Biochemist: The target is a member of the WXG100 family (proteins of about 100 residues with a WXG motif) from Eubacteriales: MAEITVNSEGLRSTAGVFEEVKKNIQTLLADIQNEMDNVKQNYKGEEADDLYNRFSQLSDDFEERGKVIQEYADFLKETADDWDRVGKDNAGDISGMETDA

The starting design is a 78-residue minibinder: MDKSPLEKLLERFEKAEEFADEAIEVAEKLRKVEDMEEGVNPIPEKFSDMAKDFKKAKKDIKEEAEKKEKKEKKDDED

Here is the predicted structure of the unmutated complex.
Amino acid sequence: MAEITVNSEGLRSTAGVFEEVKKNIQTLLADIQNEMDNVKQNYKGEEADDLYNRFSQLSDDFEERGKVIQEYADFLKETADDWDRVGKDNAGDISGMETDA
Amino acid sequence: MDKSPLEKLLERFEKAEEFADEAIEVAEKLRKVEDMEEGVNPIPEKFSDMAKDFKKAKKDIKEEAEKKEKKEKKDDED
């Protein structure tokens, strides 16, 4: 039964994916902000203002959601560090215990 | 063909949605492996909400682009 193995490297890799996606979306939202400013400069009116306001709300929502995502990624990294620390301690003990076995 | 600012916006939101979908897939695989309870891992819901928002933004932008195109064709100085 070797379907999936949970280990510190796997946890860090998963956390990295979440952080990378978060950063990629942040970059895209920044690019979108610049394009919205261009649209607002070239297309004045209530419709352009409404579109800009809706994007601002989406950007604010992403900032809050991104904090939760980052906290969870940090949790995965801390879990991976704890896993490594336990493994190193056990490896040292096991190295001394190999003479028992 | 020159891409309009609205078309560039659509492409960026679509890419952002693709990134969110990628993260959802990874998070769901992690949830199955860890056998975590709901509410402990908020990641699938957070990315799913983002993907829905990005998808809605794409629809809104497409609708605005269509309205702008129609106005330019019908704009006879009302």
């Amino acid at each position: 039964m070797a379907e999936i193995t949970v280990n510190s490297e796997g946890l860090r890799s998963t956390a990295g994916v979440f952080e990378e996606v978060k950063k990629n979306i942040q970059t895209l939202l920044a690019d979108i902000q610049n394009e919205m400013d261009n649209v607002k400069q070239n297309y004045k009116g209530e419709e352009a203002d409404d579109l800009y306001n809706r994007f601002s709300q989406l950007s604010d929502d992403f900032e809050e959601r991104g904090k939760v995502i980052q906290e969870y990624a940090d949790f995965l990294k801390e879990t991976a560090d704890d896993w490594d620390r336990v493994g190193k301690d056990n490896a040292g003990d096991i190295s001394g215990m190999e003479t028992d076995a | 063909m020159d891409k309009s600012p609205l078309e560039k916006l659509l492409e960026r939101f679509e890419k952002a949605e693709e990134f969110a979908d990628e993260a959802i897939e990874v998070a769901e695989k992690l949830r199955k492996v860890e056998d975590m309870e709901e509410g402990v891992n908020p990641i699938p819901e957070k990315f799913s909400d983002m993907a829905k928002d990005f998808k809605k933004a794409k629809k809104d932008i497409k609708e605005e682009a269509e309205k702008k195109e129609k106005k330019e064709k019908k704009d006879d100085e009302d």

How does it sit?

Structural biologist: All structures and binding outcomes here are computational estimates, and none has been measured. Two binder helices lie along the target's helices. The first runs from target V39 past I32 and L28 to F18, and the second returns past target Y72, I69 and L58. Each round edits the template, meaning the best design so far.

Biochemist: True or false: binder edit F47L weakens predicted binding.

Structural biologist: True. Binder F47, on the second helix, rests against target V21 and I69. Leucine probably fills that hydrophobic space less fully, though the variant has no reliable pose to check.

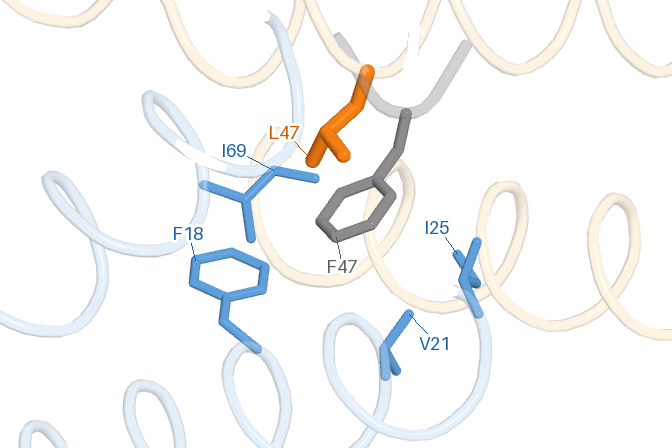
F47L beside target F18, V21, I25 and I69, with the old side chain gray, the new one orange and target residues blue. Only one of the repeated predictions is pictured each time, with dashes for its possible hydrogen bonds; the discussion ignores those that don't recur across predictions.

Biochemist: Is binding impaired by V26Q/D60E/K68W?

Structural biologist: Yes, the prediction is that it's impaired. Binder V26 touches target V17 and F18, D60 forms a salt bridge with target R54, and K68 meets target Y43. Polar glutamine may suit its greasy patch poorly, but the new contacts are uncertain and no edit can be singled out.

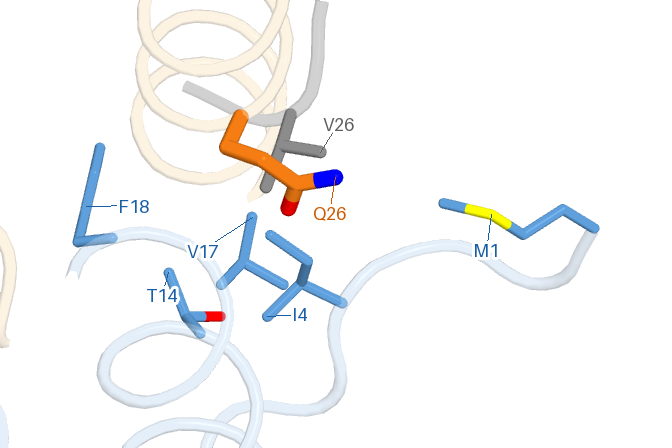
V26Q with target T14, V17 and F18.

Biochemist: What's your best estimate: does K8R strengthen, weaken or preserve binding?

Structural biologist: Preserves it, by this estimate. On the first helix, arginine keeps lysine's contact with target E35 and adds a salt bridge, while binder P5 gains target Y43. These additions bring no clear advantage, so the template keeps K8.

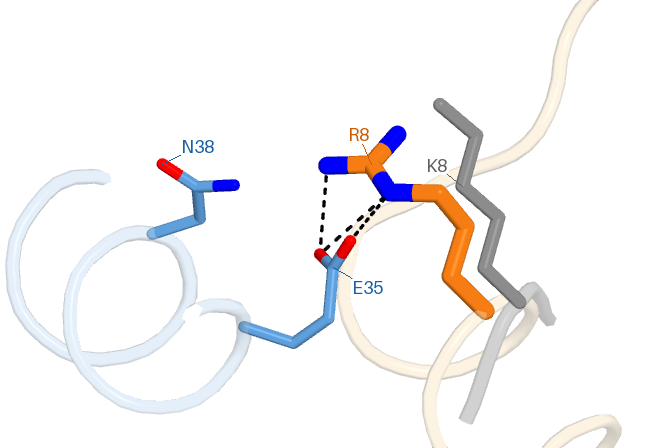
K8R with target E35 and N38.

Biochemist: Is A27R/L30E/K46M predicted to improve on the template?

Structural biologist: No, it's a step backward. Binder A27 lies against target F18, L30 against target L76, and K46 along target V68 and I69. The variant can't be placed with confidence. Putting two charges against hydrophobic residues could be costly, although K46M may contribute too.

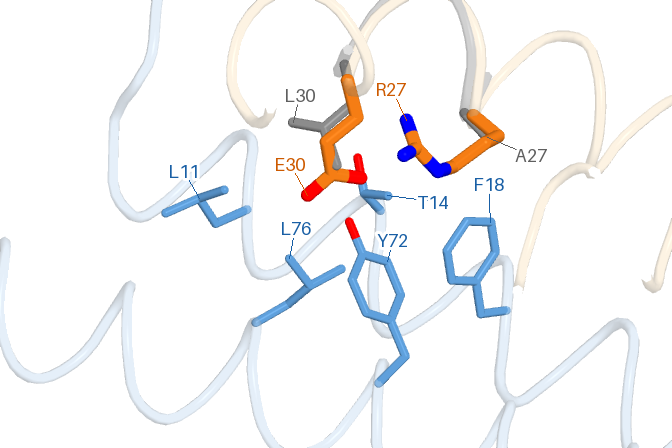
L30E and A27R with target T14, F18, Y72 and L76.

Biochemist: Does L6M/K15L/K68V hold onto the target as well as before?

Structural biologist: No, it's expected to hold less well. Binder L6, K15 and K68 contact target V39, L28 and Y43, respectively. Lysine's long carbon chain may offer reach that branched replacements lack, but without a dependable pose the cause stays open.

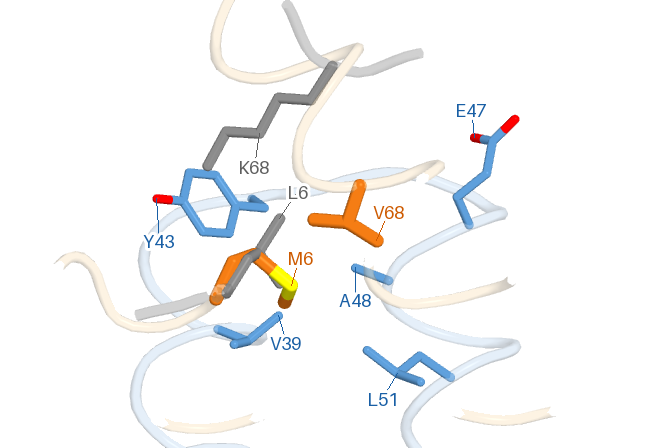
L6M and K68V with target V39, Y43 and L51.

Biochemist: Verdict on F47G?

Structural biologist: Detrimental, as modelled. Glycine removes the ring that meets target V21 and I69, and may loosen the helix. Its placement is unresolved, but together with F47L it suggests this spot needs a large side chain.

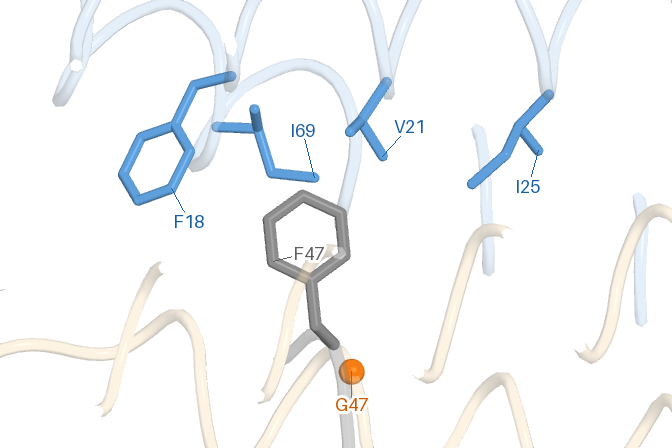
F47G with target F18, V21, I25 and I69.

Biochemist: True or false: R12E makes a weaker binder.

Structural biologist: True, it's predicted to be weaker. Binder R12, on the first helix, lies against target L28, D31 and I32. Glutamate would bring a negative charge near target D31, so repulsion is plausible, though no trustworthy pose shows it.

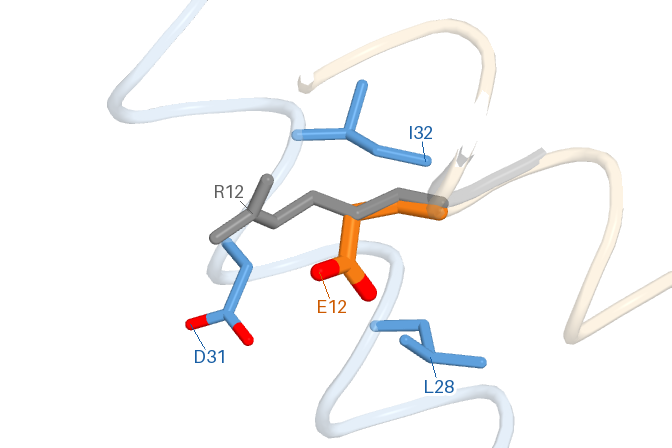
R12E laid onto the earlier design's pose, with target L28, D31 and I32.

Biochemist: Is binding impaired by A16K?

Structural biologist: Yes, computed binding suffers. Binder A16, on the first helix, only grazes target I25 and L28. Where lysine would go is unclear, but a long, charged side chain probably fits badly beside those hydrophobic residues.

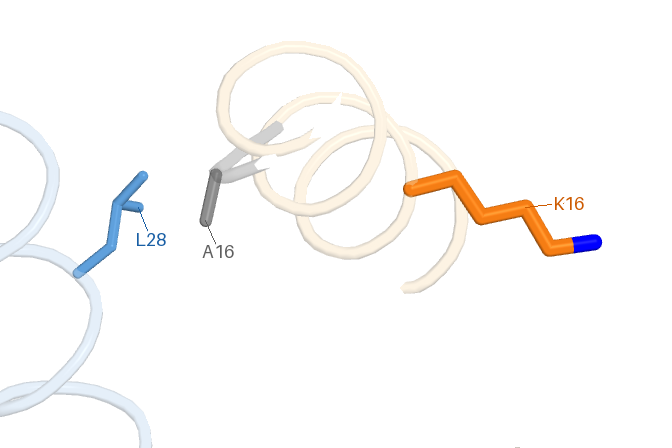
A16K laid onto the earlier design's pose, with target L28.

Biochemist: Would you estimate that A27W strengthens, weakens or preserves binding?

Structural biologist: Weakens it, by this estimate. Binder A27 already reaches target F18 with just a methyl group. The variant finds no convincing arrangement, and I infer that tryptophan is too bulky here, however hydrophobic it is.

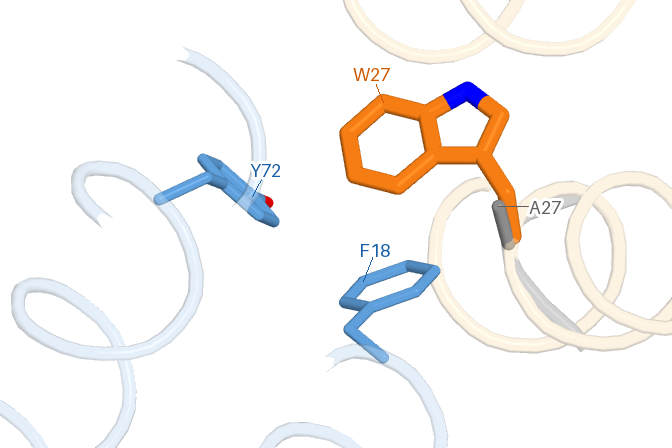
A27W with target F18 and Y72.

Biochemist: Is A23P a predicted improvement on the template?

Structural biologist: No, a step backward. Binder A23 touches target V21 from within the first helix. Proline can't donate a backbone hydrogen bond and may kink that helix, though the resulting geometry is uncertain.

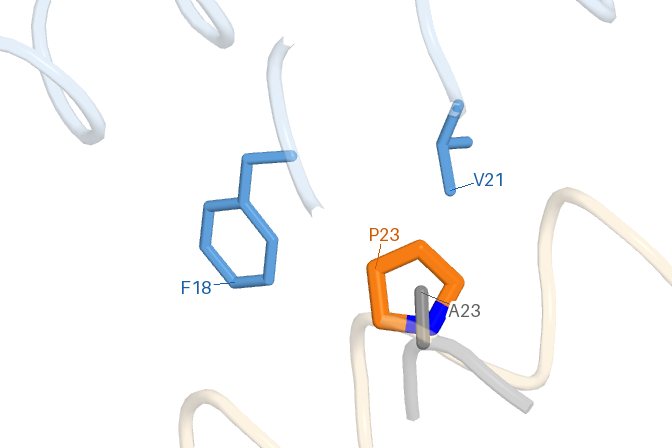
A23P with target F18 and V21.

Biochemist: Does R12H hold on as well as the template?

Structural biologist: Yes, and it's predicted to hold even better, so it becomes the template. Histidine keeps arginine's contacts with target D31 and I32, though not L28 in this round. Elsewhere, binder L30 gains target F18, binder E34 hydrogen-bonds to target Y72, and binder V33 loses target I4. A compact, mostly neutral ring may let the helix settle differently without glutamate's charge penalty.

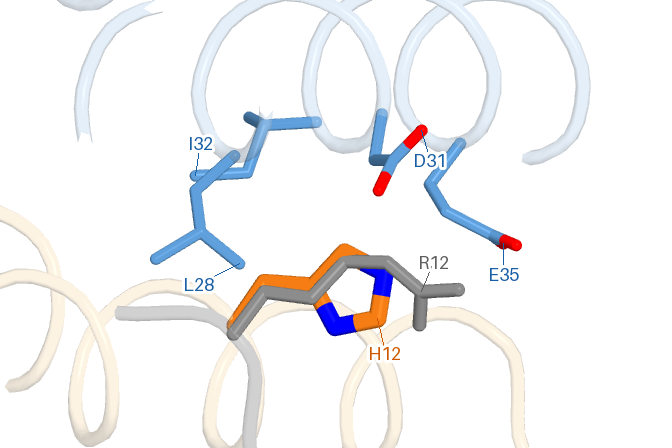
R12H with target L28, D31, I32 and E35.

Biochemist: Verdict on F47L, now with H12 in place?

Structural biologist: Strongly detrimental in the prediction. In this template binder F47 contacts target F18, V21 and I69. Leucine again yields no reliable pose, reinforcing the idea that the ring anchors this patch.

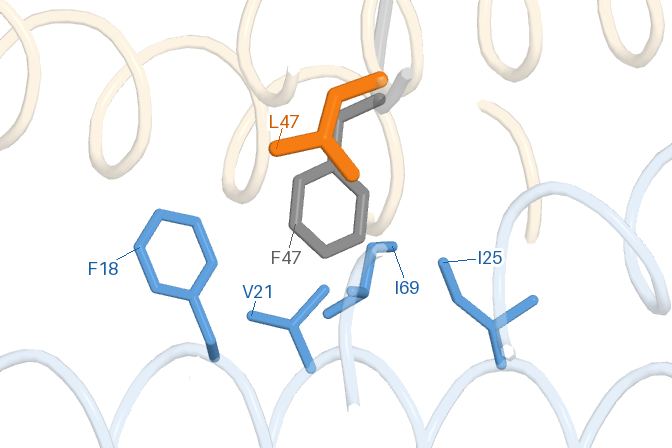
F47L with target F18, V21, I25 and I69.

Biochemist: True or false: N41M/D49L/D53L weakens binding.

Structural biologist: True, predicted binding is far weaker. Binder N41, in the loop, touches target Y72, and D49 touches target R65. Binder D53 meets target L58 and forms a salt bridge with R65, despite sitting near target D61. Leucines can't pair with that arginine, which may outweigh any relief of repulsion, but the edits are confounded and their contacts unknown.

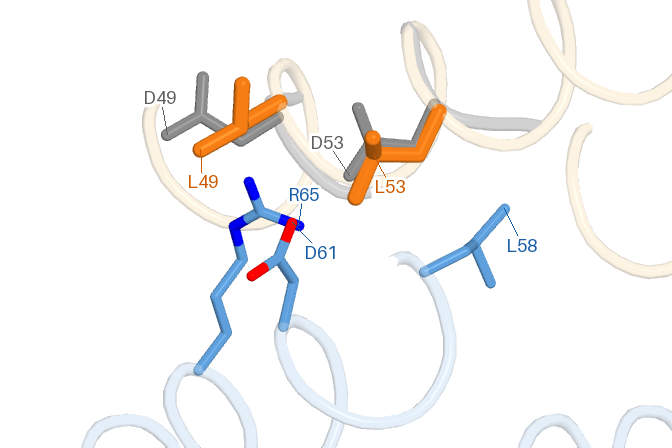
D53L and D49L laid onto the earlier design's pose, with target L58, D61 and R65.

Biochemist: Is binding impaired by A20R/L30I/K68G?

Structural biologist: Yes, severely, as modelled. Binder A20 brushes target V21 and I25, L30 nestles among target I4, F18 and L76, and K68 meets target Y43. Arginine could crowd the interface, isoleucine changes the branching, and glycine removes a side chain. No credible pose emerges, and any of them could be responsible.

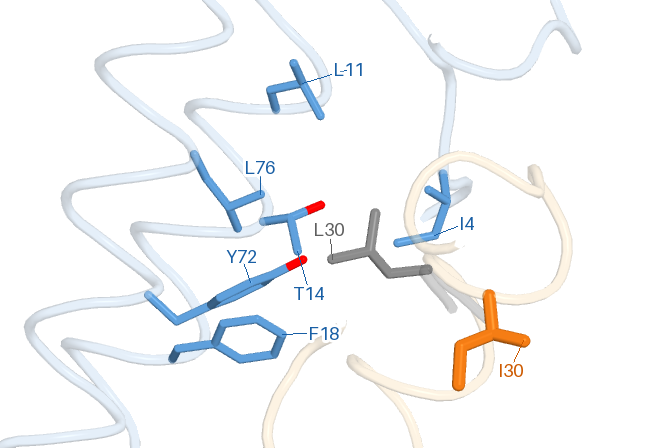
L30I laid onto the earlier design's pose, with target I4, F18 and L76.

Biochemist: Your best estimate for D60N/E63A/K70A: stronger, weaker or preserved binding?

Structural biologist: Stronger, by this estimate, and all three second-helix edits join the template. Binder N60 still touches target R54 but loses aspartate's salt bridge. Binder positions 63 and 70 make no lasting target contact before or after, while binder L30 gains target T14. Alanines may steady the helix, but the contacts don't clearly explain the gain or credit any one edit.

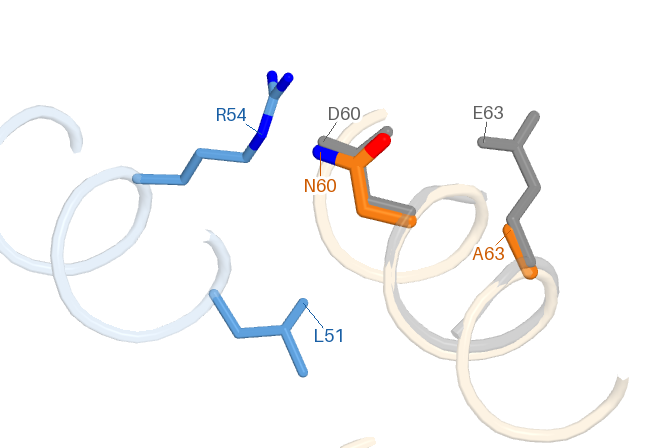
D60N and E63A with target L51 and R54.

Biochemist: Is A27G predicted to improve on that template?

Structural biologist: Yes, it's an improvement, and it is kept. Glycine only skims target F18, where alanine pressed against it. Binder F47 gains target I25, while binder H12 loses the contact and hydrogen bond it had by then with target E35. Given the tryptophan result, less bulk may allow a closer fit, even though glycine usually destabilizes helices.

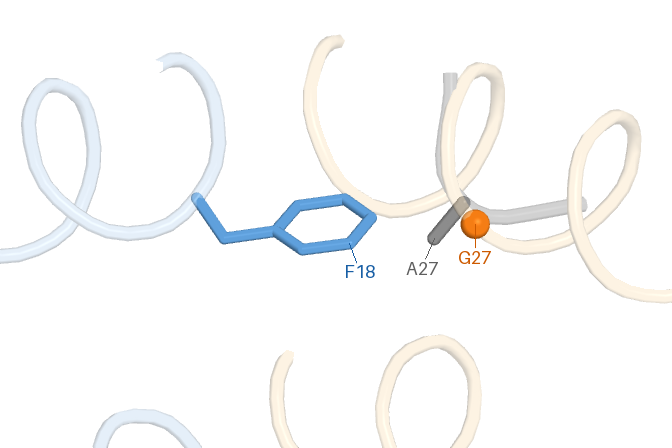
A27G with target F18.

Biochemist: Which design comes out best overall?

Structural biologist: The one carrying R12H/A27G/D60N/E63A/K70A. Its predicted binding is far better than the starting design's, and its interface is modelled with confidence. Its sequence is: MDKSPLEKLLEHFEKAEEFADEAIEVGEKLRKVEDMEEGVNPIPEKFSDMAKDFKKAKKNIKAEAEKKEAKEKKDDED

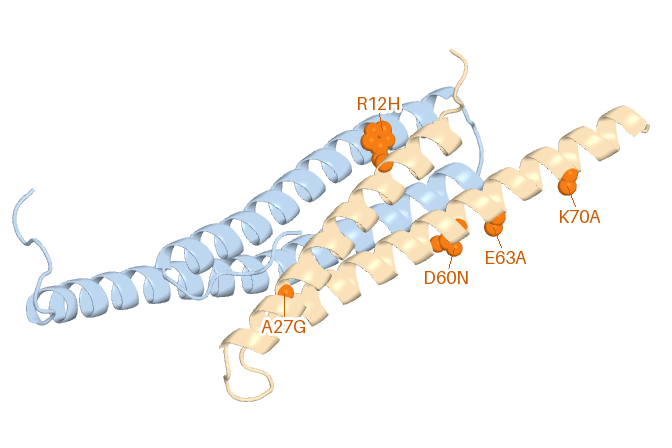
The whole final complex, with the target pale blue, the binder pale orange and side chains that differ from the start as orange spheres.

Biochemist: So what does this target want from a binder?

Structural biologist: The predictions favor a long hydrophobic face, with binder F47's aromatic ring against target F18, V21, I25 and I69. Binder L9, F13, F19, V26, L30, I43, M50 and F54 extend that face, though no round tests them singly. Binder position 27 does best tiny, and position 12 does best as histidine among the residues tried.

At the polar edges, the models place binder D49 and D53 against target R65, E34 against target Y72, and N60 against target R54. Support for these comes only from contacts and grouped edits.

In the binder, the predictions argue against shrinking F47, bulk at 27, glutamate at 12, lysine at 16 and proline at 23. Less certainly, they discourage adding other charges to the hydrophobic face or removing the acidic partners of target R65.